# Side-chain substitutions in a minibinder against acylphosphatase

The target is a bacterial acylphosphatase, a small enzyme that hydrolyses acyl phosphates.

Target sequence: MRDRAARRGLISGRVQGVYYRESTRQQAQRLGVTGWVRNLADGRVECHLEGSVEALTHMERWLWQGPTAAQVTGVVLEEVACEGLTDFQVRRKDA

The binder is a 90-residue minibinder that starts as: QYSPEEIEALITYETAKDVARNIRNGDDNGNIEPEVVEATRAFLAALAEVGVDSQDALDALSDRQILRAFRAVLASPSRRRAYEAFRDAV

Backbone model:
């Protein structure tokens, strides 16, 4: 039995307009993490991450770094229930 | 040293250099969203109109040259729209 977990989070800083969403998707693909990422109107990025606890730990470490142009000042993740997501999406007009 | 608007322009320019290199090299071409590719190409075309017309030119500009290019981009409604679309896509 593999441990699967889900985390939902908010990323603060200069994280919009810096390739953060697509870079997040590419990193998630490398780590086998599923979920989604989107821009919020207040300038933050929101994400939902599903995967092994090990993959999520690596993913959180990467979220603090981001792509070269990003300046991350905060990452807040909380554990949530898995939704059974099978891919990772950039959501551009999320309702 | 630089205003918030100038800093934003410099950061946007660095982002464009990275995305343009990825598109040109083909590393993630099949893995890059079409909206990002189209917006990047449109912004690169706007930069080419004002003299920044190759990857080598993109990579060579000083901060002051970048800001001069941005003022020329923003002086045209069509080039400004390309910049804004790029910002929204990335």
């Amino acid at each position: 039995m593999r441990d699967r977990a889900a985390r939902r989070g908010l990323i603060s800083g200069r994280v919009q307009g810096v390739y953060y969403r697509e870079s997040t998707r590419q990193q998630a693909q490398r780590l086998g993490v599923t979920g989604w990422v989107r821009n919020l109107a207040d300038g933050r990025v929101e994400c939902h991450l599903e995967g092994s606890v090990e993959a999520l730990t690596h993913m959180e470490r990467w979220l603090w770094q981001g792509p070269t142009a990003a300046q991350v000042t905060g990452v807040v993740l909380e554990e949530v229930a898995c939704e059974g997501l099978t891919d990772f999406q950039v959501r551009r007009k999320d309702a | 040293q630089y205003s918030p608007e100038e800093i934003e322009a410099l950061i946007t320019y660095e982002t464009a250099k990275d995305v343009a290199r990825n598109i040109r090299n083909g590393d993630d071409n099949g893995n890059i969203e079409p909206e990002v590719v189209e917006a990047t190409r449109a912004f690169l075309a706007a930069l080419a109109e004002v003299g920044v017309d190759s990857q080598d030119a993109l990579d060579a500009l000083s901060d002051r040259q970048i800001l001069r290019a941005f003022r020329a981009v923003l002086a045209s409604p069509s080039r400004r729209r390309a910049y804004e679309a790029f910002r929204d896509a990335v």

The target's site combines mostly charged or polar helical residues (Y20, R21, E22, R25, Q26, Q29) with loop residues (R14, G17, V18, Y19, P67, T68, A69, V90, R92). All structures and effects here are computed rather than measured, with each effect taken from a comparison of predicted interfaces. Each step makes one substitution in the running best, initially the starting design.

## 1. V36E

V36E is predicted to weaken binding greatly. In the binder's second helix, V36 rests against target Y19; with glutamate, the model cannot place the binder reliably. Burying a charge beside an aromatic ring is probably costly.

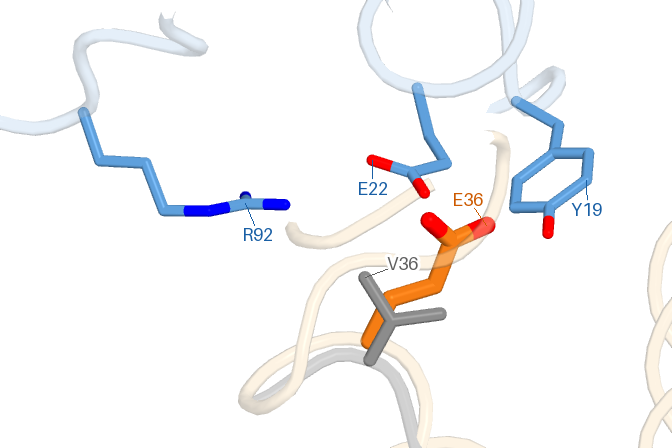
V36E laid onto the earlier design's pose, with the old side chain gray, the new one orange and target Y19, E22 and R92 blue. Throughout, dashed lines are the polar contacts of just the one model drawn; the text counts only contacts that most of the models share.

## 2. I11N

Predicted affinity falls sharply with I11N. The isoleucine, in the first helix, lies against target R14, and the variant has no dependable pose. A shorter, polar side chain may be a poor partner for arginine's aliphatic stem.

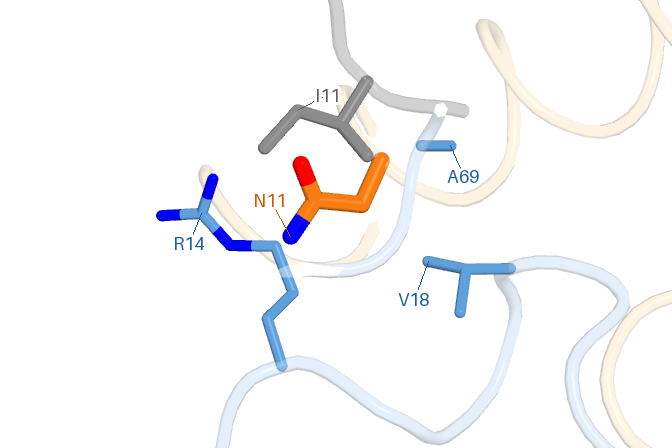
I11N with target R14, V18 and A69.

## 3. E33Y

E33Y is predicted to destabilize the complex. Binder loop residue E33 forms a salt bridge with target R92, although it sits near the like charge of target E22. Tyrosine leaves the binding mode uncertain; losing the attraction may outweigh relieving the repulsion.

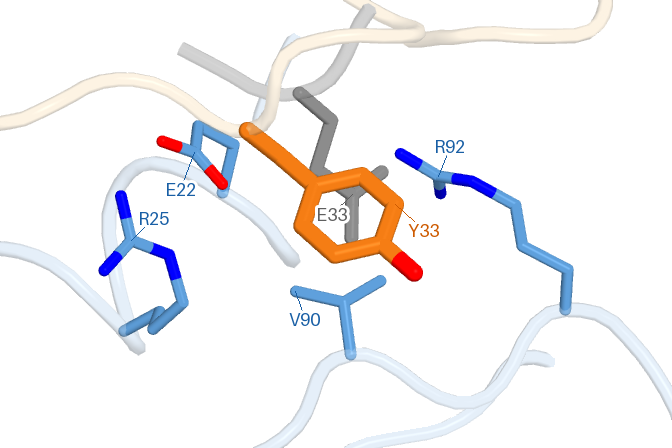
E33Y with target E22, R25, V90 and R92.

## 4. A89D

With A89D, the design is far less likely to bind, by the model. A89, in the fifth helix, hydrogen-bonds through its backbone to target R21 and R92. Aspartate might seem suited to arginines, yet no convincing complex emerges, perhaps because it disturbs that backbone's position.

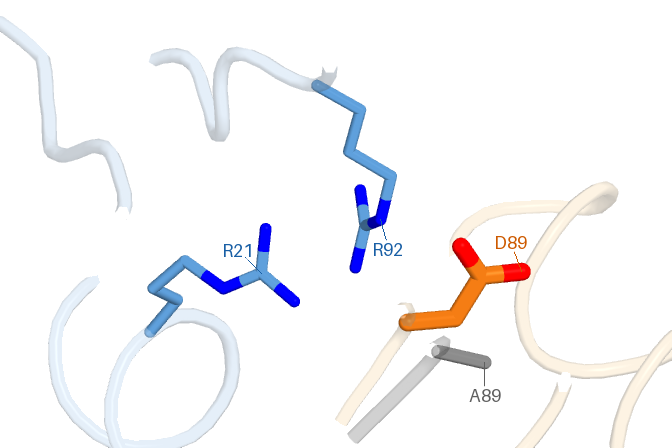
A89D beside target R21 and R92.

## 5. V36L

The V36L variant is predicted to bind more weakly. Leucine keeps the hydrophobic character that valine presents to target Y19, but the binder's placement becomes unreliable. Shape therefore seems to matter here as well as polarity.

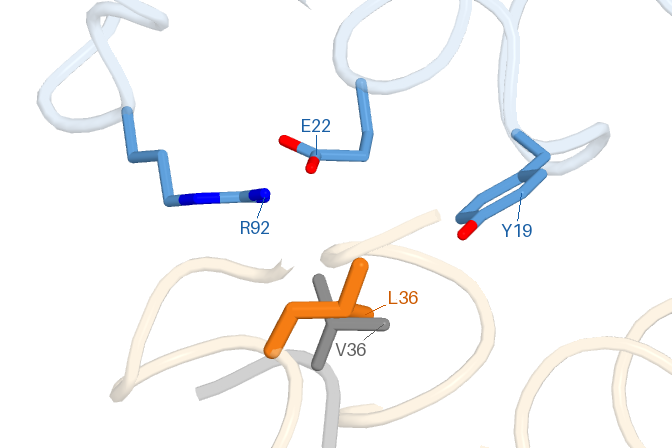
V36L with target Y19, E22 and R92.

## 6. E35D

Predicted affinity falls with E35D. From the second helix, E35 lies along target R92 and forms a salt bridge with it. Aspartate keeps the charge but is a methylene shorter, so it may lack the reach, though the modelled pose is too uncertain to tell.

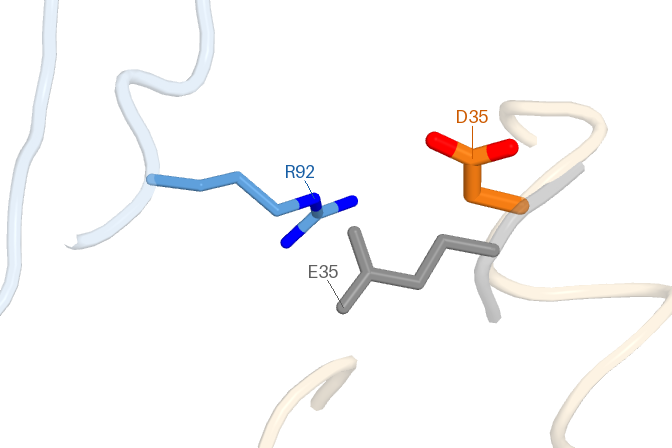
E35D beside target R92.

## 7. N31I

N31I leaves predicted affinity about the same and is not kept. Binder loop residue N31 hydrogen-bonds to target R25 and Q29, while isoleucine only grazes target E22 and R25. A new hydrogen bond from binder N22 to target Q26 may offset the loss.

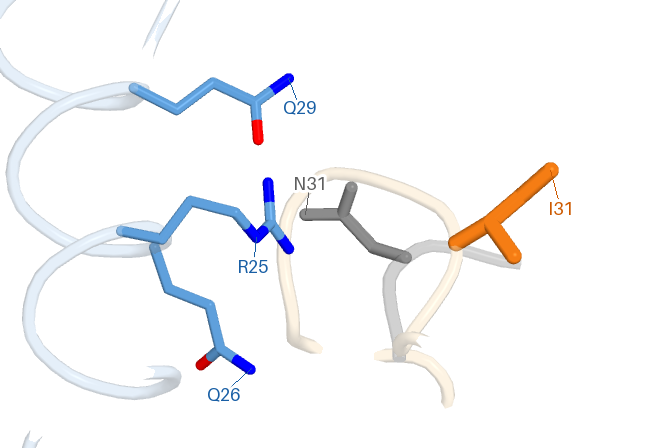
N31I with target R25, Q26 and Q29.

## 8. R87L

R87L is predicted to strengthen binding, and this variant becomes the running best. In the fifth helix, arginine hardly reaches target G17, whereas leucine settles against it. Glycine leaves backbone exposed for a nonpolar group to cover, and removing a positive charge near an arginine-rich site may also help.

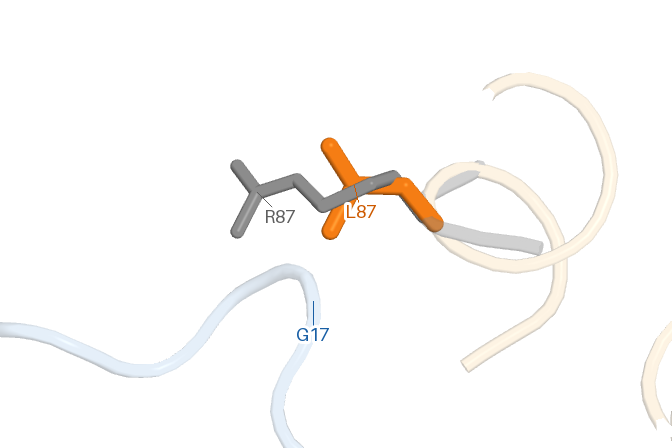
R87L beside target G17.

## 9. T15I

T15I is predicted to destabilize the complex severely. T15, in the first helix, contacts target V18; isoleucine keeps that contact and adds target A69. The contacts do not explain the loss, and they show that extra packing need not mean a better design.

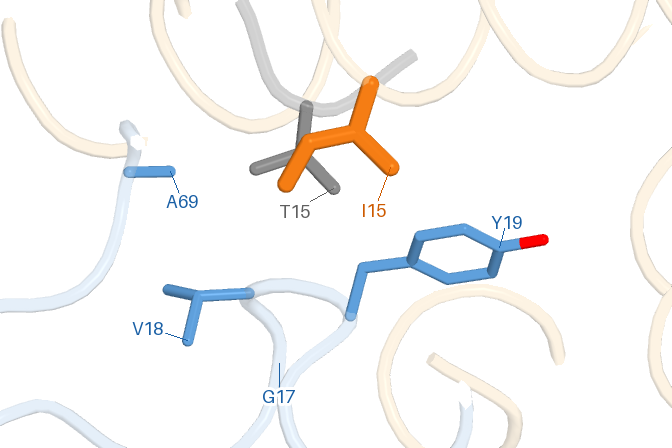
T15I with target G17, V18, Y19 and A69.

## 10. I32W

With I32W, predicted affinity falls steeply. Binder loop residue I32 only brushes target Y19, E22 and Q26, which might suggest room to grow. Tryptophan, however, gives no trustworthy arrangement, so its rings are probably too bulky for the space.

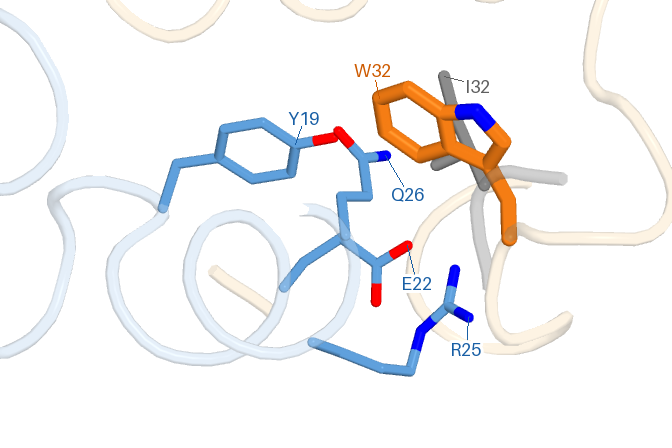
I32W with target Y19, E22, R25 and Q26.

## 11. V19F

V19F makes the design much less likely to bind, by the model. Binder V19, in the first helix, sits against target Y19, and phenylalanine leaves the docking unresolved. The larger side chain plausibly crowds a tyrosine that valine already reaches.

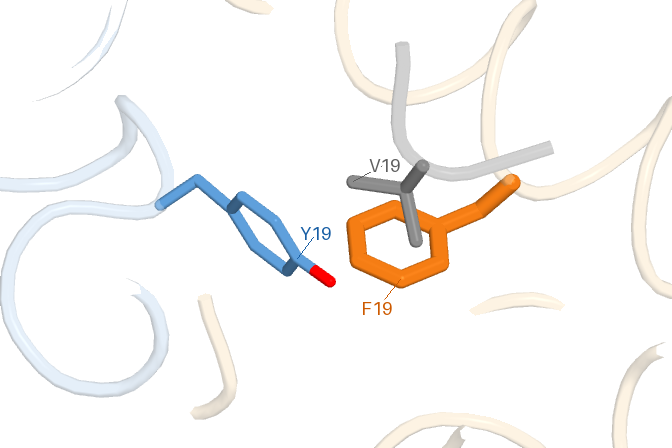
Binder V19F beside target Y19.

## 12. N22D

Predicted affinity rises sharply with N22D, which joins R87L in the running best. Asparagine, in the first helix, scarcely meets target Y19; aspartate both packs against it and hydrogen-bonds to it. The side chains are nearly equal in size, so the likely advantage is that a carboxylate is a stronger acceptor for the tyrosine hydroxyl.

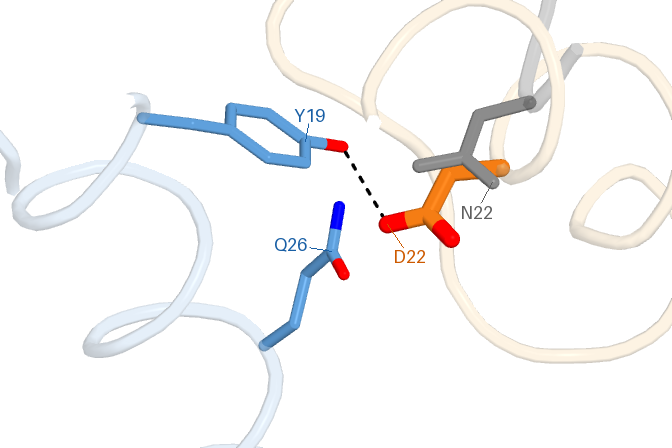
N22D with target Y19 and Q26.

## 13. V90I

Binder V90I is predicted to weaken binding. The terminal valine contacts target G17 and Y19, and its backbone hydrogen-bonds to that of Y19. Isoleucine retains the bond and the G17 contact but loses the packing on Y19, suggesting that the added carbon spoils the fit.

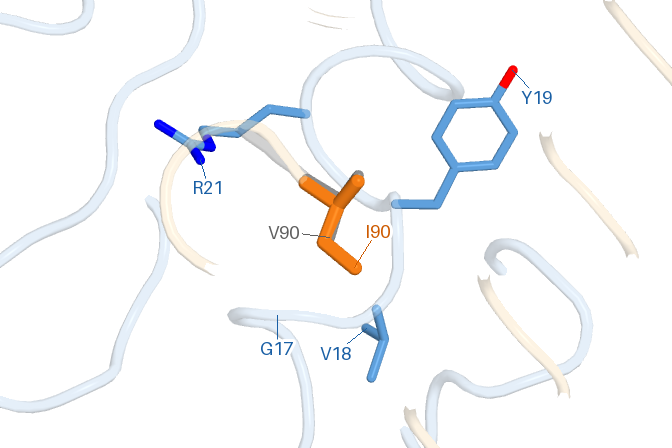
Binder V90I with target G17, V18, Y19 and R21.

## 14. N31M

The N31M variant is predicted to bind about as tightly as the running best, which keeps asparagine. Both residues hydrogen-bond to target R25 through the binder's backbone, which probably explains the indifference to the side chain.

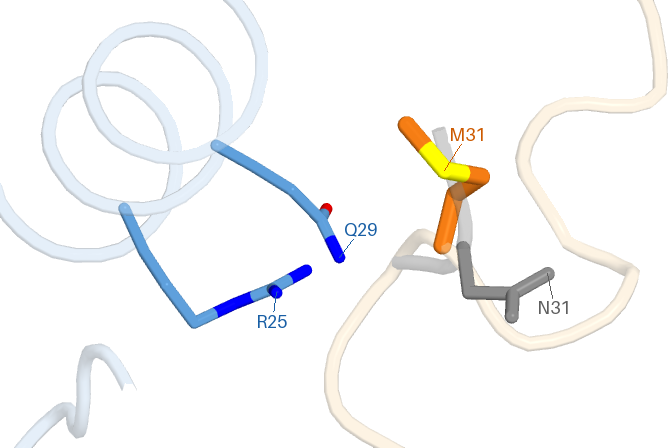
N31M with target R25 and Q29.

## 15. V36I

V36I is predicted to destabilize the complex greatly. In the running best, valine contacts target Y19 and E22. Isoleucine trades Y19 for target R92, and binder I32 loses its own packing against E22. Together with the glutamate and leucine variants, this suggests a space that accepts little beyond valine's size.

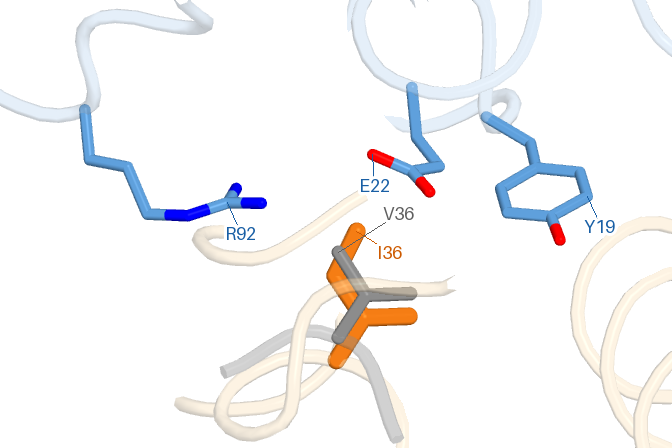
V36I with target Y19, E22 and R92.

## 16. N31S

Predicted affinity is essentially unchanged by N31S, which is not carried forward. The backbone hydrogen bond to target R25 persists. Branched, long and small replacements all fare alike, so this side chain appears to contribute little.

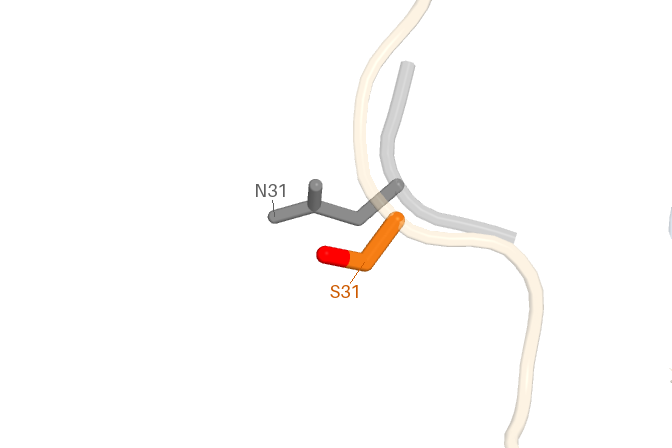
N31S, with no target residue near enough to be drawn.

## 17. I32A

The I32A variant is predicted to bind more weakly. Alanine, like isoleucine, contacts target E22. Elsewhere, binder D22 gains a hydrogen bond to target Q26, and binder E33 gains packing and a salt bridge with target R25. These gains do not account for the decline, but the alanine and tryptophan results suggest that an intermediate size fits best.

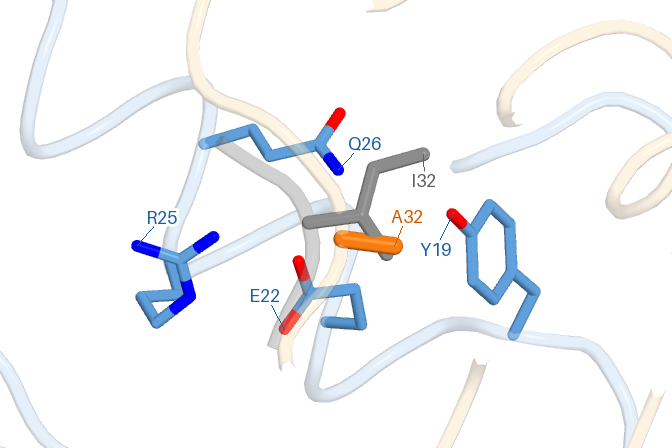
I32A with target Y19, E22, R25 and Q26.

## 18. D22H

D22H is predicted to weaken binding drastically. Histidine still lies against target Y19 but lacks aspartate's hydrogen bond to it. As with asparagine, proximity seems insufficient: the charged acceptor is probably what matters.

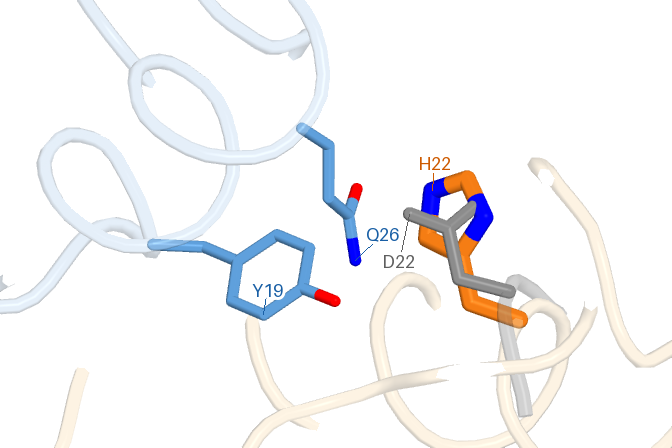
D22H with target Y19 and Q26.

## 19. D18E

With D18E, the design is predicted to bind more tightly, and the substitution is kept. Aspartate, in the first helix, only skims target Y19, T68 and A69. Glutamate packs against Y19 and hydrogen-bonds to the backbone of T68, presumably because its extra methylene supplies the reach.

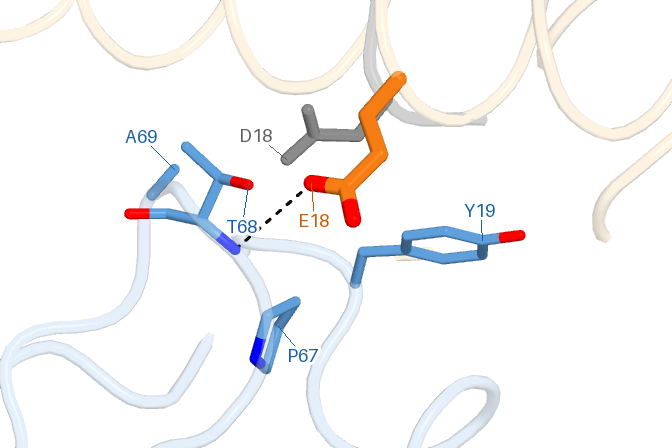
D18E with target Y19, P67, T68 and A69.

## The final design and what the target wants

The best design overall carries D18E, N22D and R87L. It has a confidently modelled interface and is predicted to bind far more tightly than the start.

Final sequence: QYSPEEIEALITYETAKEVARDIRNGDDNGNIEPEVVEATRAFLAALAEVGVDSQDALDALSDRQILRAFRAVLASPSRRRAYEAFLDAV

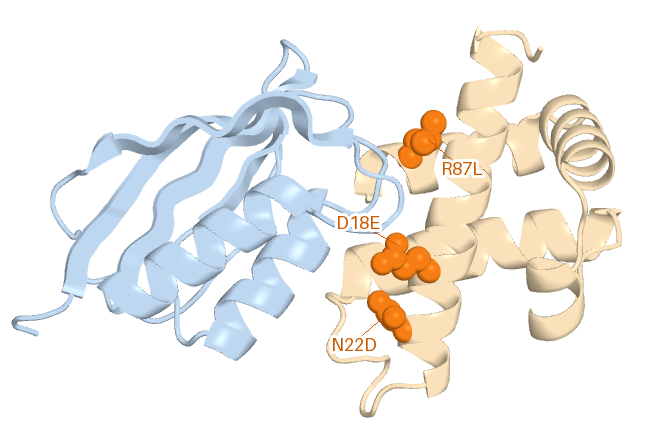
The final complex, with the target pale blue, the binder pale orange and the side chains that differ from the start as orange spheres.

The predictions favor a binder organized around target Y19. The first helix surrounds it with a compact valine at 19, a hydrogen-bonding aspartate at 22 and a glutamate at 18 long enough to reach the target's T68 backbone. On the same helix, they favor isoleucine at 11 against target R14 and threonine at 15 against target V18.

Toward the target's arginines, the predictions favor glutamates and backbone hydrogen bonds. In the final complex, binder E35 pairs with target R92 and binder E33 with target R25, while the backbone of binder D88 and A89 engages target R21. Binder position 31 tolerates varied side chains.

The favored nonpolar residues are modest in size: isoleucine at binder position 32, alanine at 89, and valine at 90, whose backbone bonds to target Y19 and Y20. Valine at 36 and leucine at 87 are also preferred, although neither is among the final complex's main contacts.

The predictions argue against aromatic bulk at binder positions 19, 32 and 33, against enlarging the valines at 36 and 90, and against shortening the side chains at 32 and 35. They also discourage adding acids merely because the site is rich in arginine: a new carboxylate is favored at 22, where it finds a hydrogen-bonding partner, and strongly disfavored at 36 and 89.